# Nanobody replacements against a Sel1 repeat protein

The target is a Sel1 repeat family protein from Streptomyces.

Target sequence: MSVPATPDAALWRLVRAAYDDGHPISMQDAARAAELGYVQGMVVYGIGLGNVGRDAEAEGWLRRSITHGDPMGSVALGTLYLDRGDLDEAERVIRPVAESGNAGAKEALAEIRQRRAARR

Starting nanobody, numbered sequentially: QVQLVESGGGLVQPGGSLRLSCAASGSISSYDLMGWYRQAPGEQRESVASMTSDGRTNYADSVKGRFTISRDNAKNTVALQMNSLKPEDTAVYYCHAEGRRLGVNFLYWGQGTQVTVSS

In silico complex, binder last:
């Protein structure tokens, strides 16, 4: 999915503020950003969808963000799997990003391993 | 999954009282902000009251002195005590919250509960 040729500057700023700084964003604005092709919007919207139980849609948007190279997409998708107890899929998605140095992925991988040890 | 559920709405005479309650369930353990908006037919949704997790409050001028917001952070609940109700308070009242996960802070909304102040 490509970035729009004429960006929506206000929406872009909202998405960056949410993605970079944790400023509040609505599901409607996140969806608009994802649909316009903003990779950060795909991550933000995917997280929001997962938070409300729309897991198949969340997975779709997060996979799209991963194809555009955003490691936070992998962190978010892995967390979606972790929340459902699917430790194998969570680790498959998280491990490469953690090994490349991403701090959020390292935290997620540690959680996966802790839960795996507790299941024994 | 995050879900906000309101209760406590209904029909009341002018001068009466109602207490609204809202519980947040799901994967988020704490909310930076919880509060209430309302919308009357044909009107835009407006903020009524809000409270931060550390207890700071904000009230619309039209409800100051009559409405009191409170929270139970351990249960992720917010309540609105509405006293001295007026016909102008008739609206659908929506719980709202700001909850953070994976560094992203989302605005969440309940389905709304009707409050009708009428003789």
């Amino acid at each position: 999915m490509s970035v729009p040729a004429t960006p929506d500057a206000a929406l872009w700023r909202l998405v960056r503020a949410a993605y970079d700084d944790g400023h509040p964003i609505s599901m409607q604005d996140a969806a608009r950003a994802a649909e316009l092709g903003y990779v950060q919007g795909m991550v933000v919207y995917g997280i929001g969808l997962g938070n409300v139980g729309r897991d198949a849609e969340a997975e779709g948007w997060l996979r799209r963000s991963i194809t555009h190279g955003d490691p936070m997409g992998s962190v978010a998708l892995g967390t979606l799997y972790l929340d459902r107890g699917d430790l194998d899929e969570a680790e498959r998605v998280i491990r490469p990003v953690a090994e490349s140095g991403n701090a959020g992925a390292k935290e997620a991988l540690a959680e996966i391993r802790q839960r795996r040890a507790a299941r024994r | 999954q995050v879900q906000l559920v309101e209760s406590g709405g209904g029909l009341v005479q002018p001068g009466g009282s109602l207490r609204l309650s809202c519980a947040a369930s799901g994967s988020i353990s704490s909310y930076d902000l919880m509060g209430w908006y309302r919308q009357a037919p044909g009107e835009q949704r407006e903020s009524v009251a809000s409270m931060t997790s550390d207890g700071r409050t904000n009230y619309a001028d039209s409800v100051k002195g009559r409405f009191t917001i409170s929270r139970d952070n351990a249960k992720n609940t917010v309540a609105l005590q509405m006293n001295s109700l007026k016909p102008e308070d008739t609206a659908v009242y929506y719980c709202h919250a700001e909850g953070r996960r994976l560094g992203v802070n989302f605005l969440y909304w309940g389905q709304g509960t009707q409050v009708t102040v009428s003789s």

All structures and binding outcomes here come from computer prediction, not measurement.

## L to A at position 107

Q: What does shortening this CDR3 residue do?

A: Predicted binding is reduced, so the starting design remains the reference. L107 rests against target P24 and I25 and makes a backbone hydrogen bond with I25. The candidate cannot be placed reliably, leaving the cause uncertain.

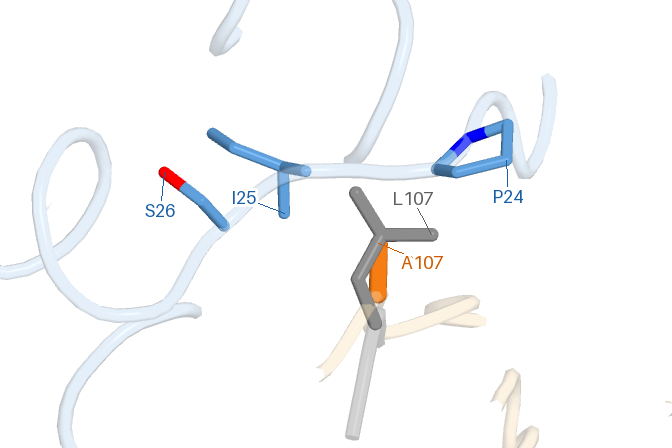
L to A at position 107 near target P24, I25 and S26, with the old side chain gray, the new orange and target residues blue. Only one of the repeated predictions is pictured each time, with dashes for its possible hydrogen bonds; the description keeps to bonds found in a majority of the models.

## R to I at position 101, L to V at position 102

Q: How do two branched replacements fare in CDR3?

A: They are expected to reduce affinity greatly and are dropped. R101 forms a salt bridge with target D83, while L102 nestles against target I47, M72, A76 and T79. Isoleucine lacks the charge and valine has less reach, but without a dependable pose neither can be singled out.

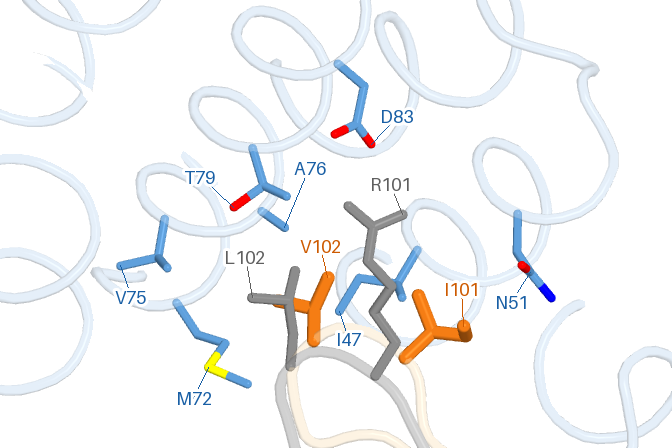
Replacements at 101 and 102 near target I47, M72, T79 and D83.

## V to I at position 104

Q: Does one extra carbon in CDR3 matter?

A: Predicted binding is improved, and this candidate becomes the reference. Both side chains touch target V44, and the larger isoleucine may fit that hydrophobic surface more closely.

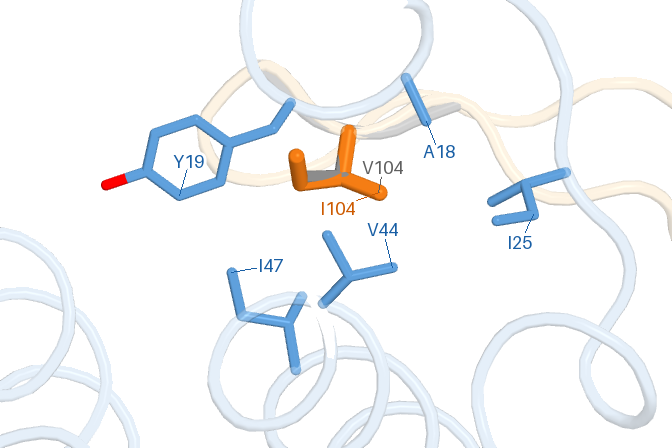
V to I at position 104 near target I25, V44 and I47.

## G to H at position 99, R to S at position 101

Q: What if one CDR3 residue grows while another shrinks?

A: Predicted binding is greatly improved, and both replacements enter the reference. H99 leans on target N51, where glycine had no lasting contact. S101 retains arginine's hydrogen bond to N51 but gives up the D83 salt bridge. In CDR1, binder S27 and I28 now reach target V52, although a few contacts elsewhere lapse. The gain may reflect better seating around N51 and V52, and the credit belongs to the pair.

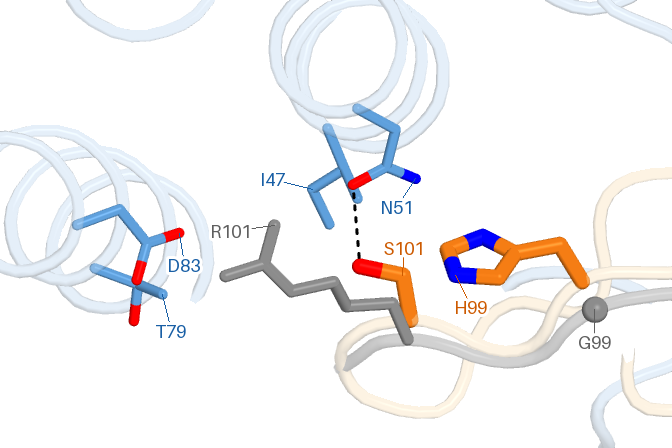
Replacements at 99 and 101 near target N51 and D83.

## L to Q at position 107, Y to I at position 108

Q: What happens when CDR3's last two residues change?

A: Predicted binding falls sharply, and the reference stays. Q107 preserves leucine's contacts with target P24 and I25. I108, however, loses tyrosine's packing against target M27, and binder S27 lets go of target N51 and V52. These losses may explain the drop.

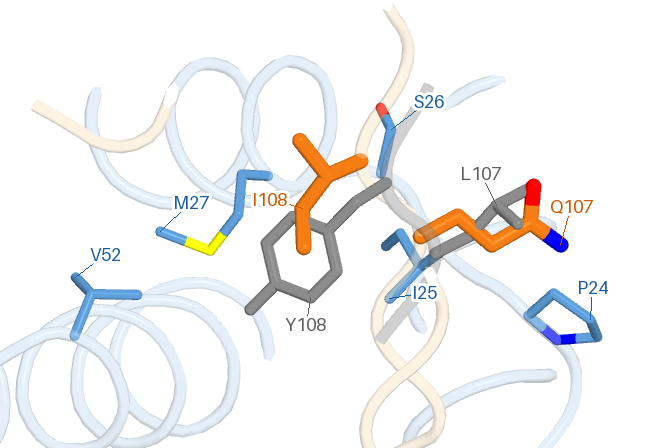
Replacements at 107 and 108 near target P24, I25 and M27.

## F to G at position 106, L to R at position 107

Q: What follows from removing a ring and adding a charge?

A: This pair is expected to reduce affinity severely and is rejected. Binder F106 lies against target M27, V44, I47 and G48, a nonpolar patch that glycine cannot fill. No reliable pose emerges, and arginine's effect beside target P24 is unknown.

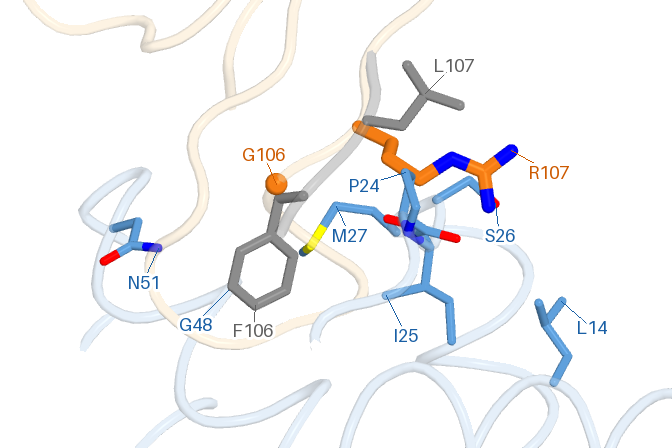
Replacements at 106 and 107, overlaid on the reference pose near target P24, M27 and G48.

## I to W at position 28, Y to L at position 108

Q: How does gaining a ring in CDR1 and losing one in CDR3 play out?

A: Predicted binding is greatly reduced, so neither is kept. W28 still touches target N51 and V52, adding a hydrogen bond to N51's backbone. Yet binder S27 loses V52, and L108 misses target M27. Both aliphatic replacements at 108 lose that contact, suggesting tyrosine's reach matters, though neither is tested alone.

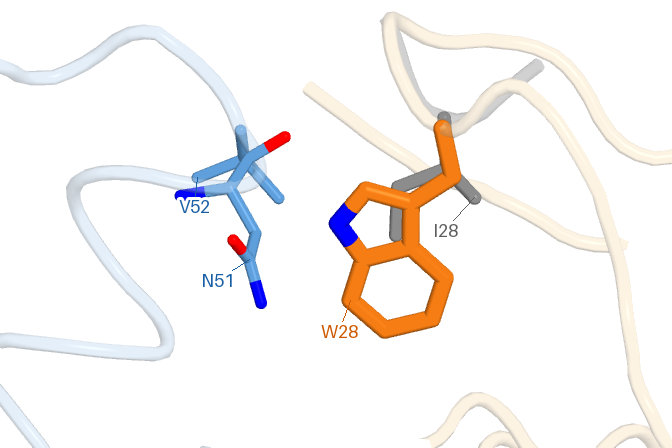
I to W at position 28 near target N51 and V52.

## I to T at position 28

Q: How does a small polar residue fare here in CDR1?

A: It is expected to reduce affinity and is discarded. T28 fails to maintain isoleucine's contacts with target N51 and V52, and binder S27 loses its hydrogen bond to V52. Isoleucine's nonpolar bulk probably helps settle this loop.

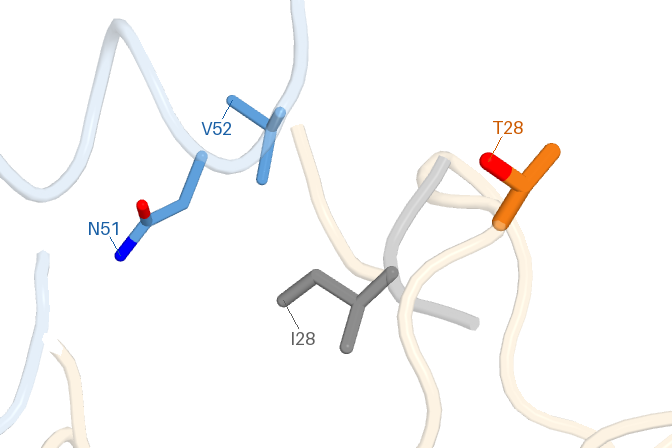
I to T at position 28 beside target N51 and V52.

## Y to F at position 31, L to G at position 107

Q: What does trimming both CDR1 and CDR3 do?

A: Predicted binding is essentially unchanged, and the reference stands. Neither residue at 31 consistently touches the target. G107 gives up target P24 but keeps the backbone bond with I25, while binder S27 loses its bond to target N51. The side chain at 107 appears dispensable in this setting.

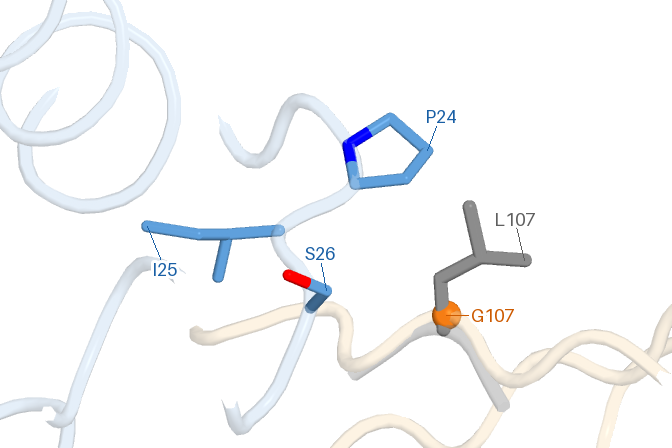
L to G at position 107 near target P24, I25 and S26.

## I to T at position 104, F to S at position 106

Q: What if two hydroxyl-bearing residues enter CDR3?

A: Predicted binding drops steeply, and the candidate is set aside with its pose unresolved. Binder I104 and F106 both cover target V44. Smaller, polar side chains presumably suit this hydrophobic surface poorly.

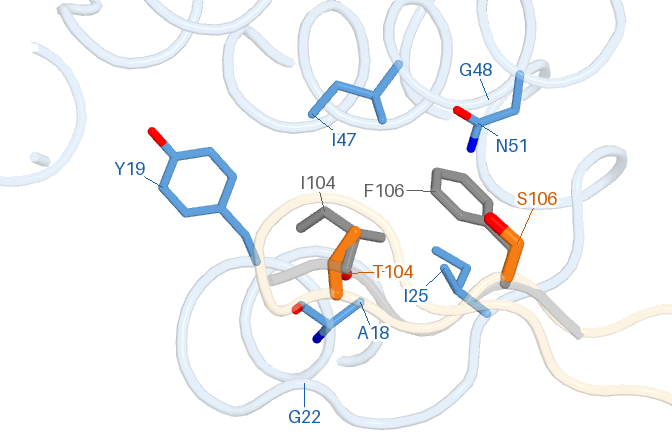
Replacements at 104 and 106, overlaid on the reference pose near target I25, I47 and G48.

## I to V at position 28, I to A at position 104

Q: What does shortening these two isoleucines do?

A: A large reduction in affinity is expected, so both isoleucines stay. V28 only grazes target N51 and V52, and A104 scarcely reaches target A18 and V44. Being nonpolar seems insufficient without enough length.

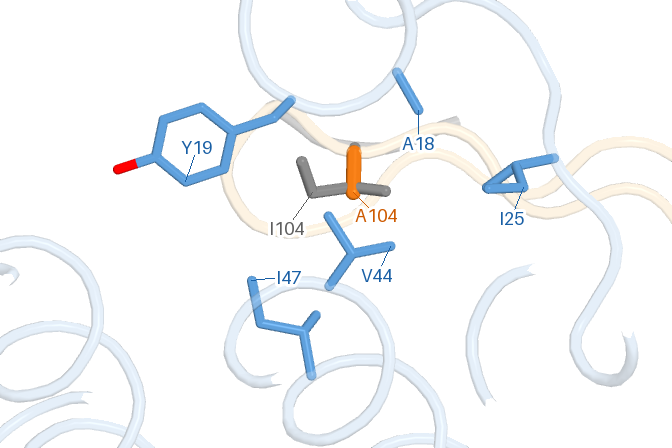
I to A at position 104 near target A18 and V44.

## L to N at position 102, L to F at position 107

Q: How do an amide and a ring compare with these CDR3 leucines?

A: Predicted binding is reduced, and the leucines remain. F107 extends its packing from target P24 to I25 and S26. N102, though, keeps only target I47, losing M72, A76 and T79. That lost hydrophobic contact plausibly outweighs the additions.

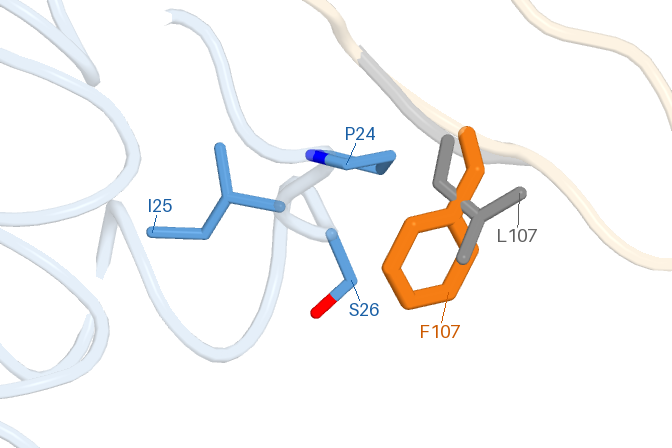
L to F at position 107 near target P24, I25 and S26.

## S to D at position 101, I to V at position 104

Q: What comes of pairing an acid with a return to valine?

A: Predicted binding is about the same, and the reference holds. D101 keeps the hydrogen bond to target N51 and adds packing on I47 and N51, while V104 still meets target V44. CDR1 loses some contact with target V52, so gains and losses may cancel.

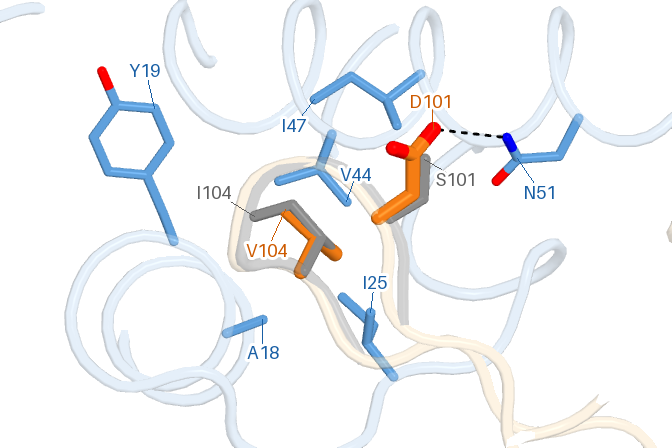
Replacements at 101 and 104 near target V44, I47 and N51.

## D to G at position 54

Q: Does removing this CDR2 charge matter?

A: Predicted binding is effectively unchanged, so D54 stays. Neither residue has a lasting contact with the target.

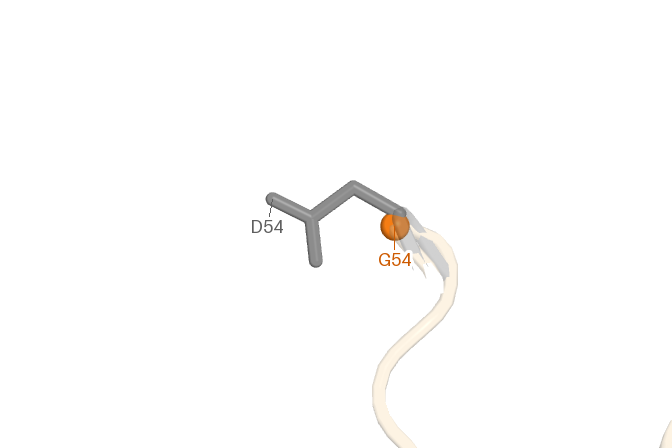
D to G at position 54, with no target residue close enough to draw.

## F to G at position 106

Q: What does this CDR3 replacement do alone?

A: It is expected to reduce affinity greatly and is not kept. Without the ring that covers target M27, V44, I47 and G48, no trustworthy pose is found. This replacement alone could account for the earlier decline when paired with R107.

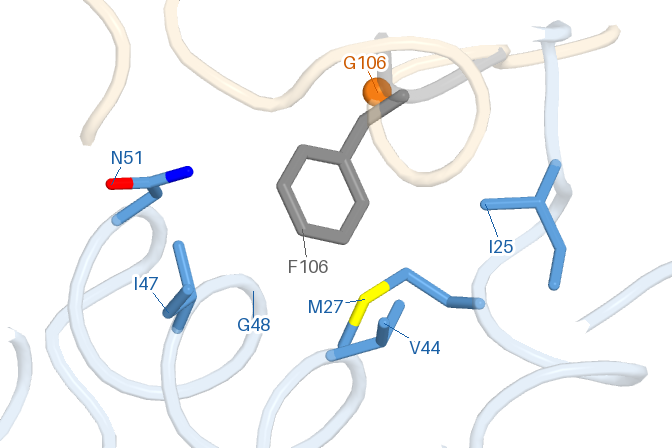
F to G at position 106, overlaid on the reference pose near target M27, V44, I47 and G48.

## S to Q at position 27, S to W at position 101

Q: What happens when both serines become larger residues?

A: Predicted binding is reduced, and the serines remain. W101 packs against target I47, G50 and N51 but lacks serine's hydrogen bond to N51. Q27 touches target V52 without serine's bonds to the N51 and V52 backbone. Other contacts shift, with binder Y108 leaving target M27. Added bulk apparently fails to offset these losses.

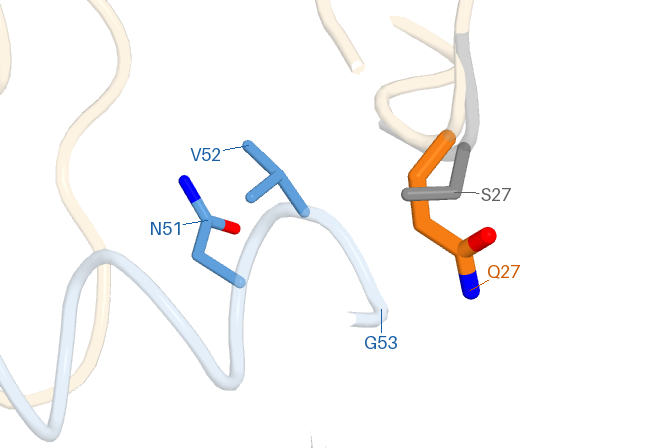
S to Q at position 27 near target N51, V52 and G53.

## R to I at position 100, L to A at position 107

Q: How does A107 fare alongside another CDR3 replacement?

A: Predicted binding is improved, and both are carried forward. Binder R100, initially bonded to target G22, has no persistent contact in the reference, and neither does I100. A107 loses target P24 but keeps the backbone bond with I25. The contacts do not explain the gain. Since A107 alone reduced predicted binding in the starting design, its effect may depend on its surroundings.

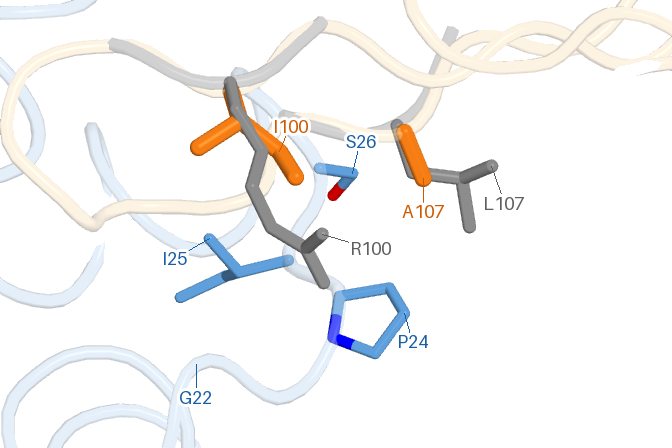
Replacements at 100 and 107 near target G22, P24 and I25.

## The final design

The best design carries H99, I100, S101, I104 and A107. Its predicted binding is far better than the starting design's, and its interface is modelled with confidence.

Final sequence: QVQLVESGGGLVQPGGSLRLSCAASGSISSYDLMGWYRQAPGEQRESVASMTSDGRTNYADSVKGRFTISRDNAKNTVALQMNSLKPEDTAVYYCHAEHISLGINFAYWGQGTQVTVSS

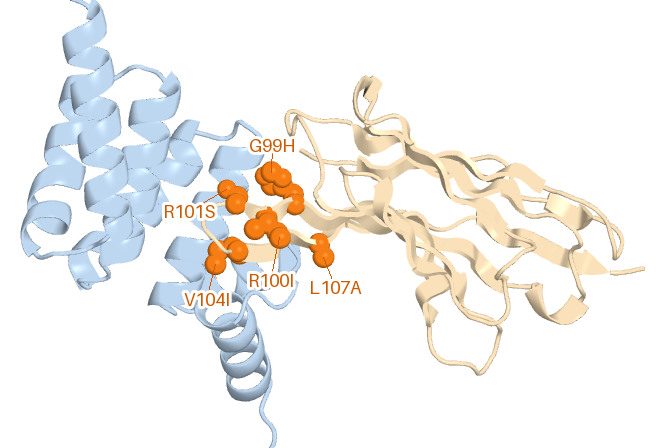
The final complex, with the target pale blue, the binder pale orange and changed side chains as orange spheres.

## What this target wants

The predictions favor hydrophobic CDR3 side chains against the target's helices: binder F106 over M27, V44, I47 and G48, binder I104 on V44, and binder L102 against I47, M72, A76 and T79. Tyrosine at 108 also appears useful for reaching target M27.

Around target N51 and V52, they favor packing from binder I28 and H99, with small hydrogen-bonding residues at 27 and 101. Binder N105 and A107 hold target I25 through backbone hydrogen bonds, and the side chain at 107 can be small in the later designs.

Avoid removing the ring at 106 or shrinking I28. Small or polar residues at 102 and 104, and aliphatic ones at 108, also look unfavorable, though that evidence comes from paired replacements.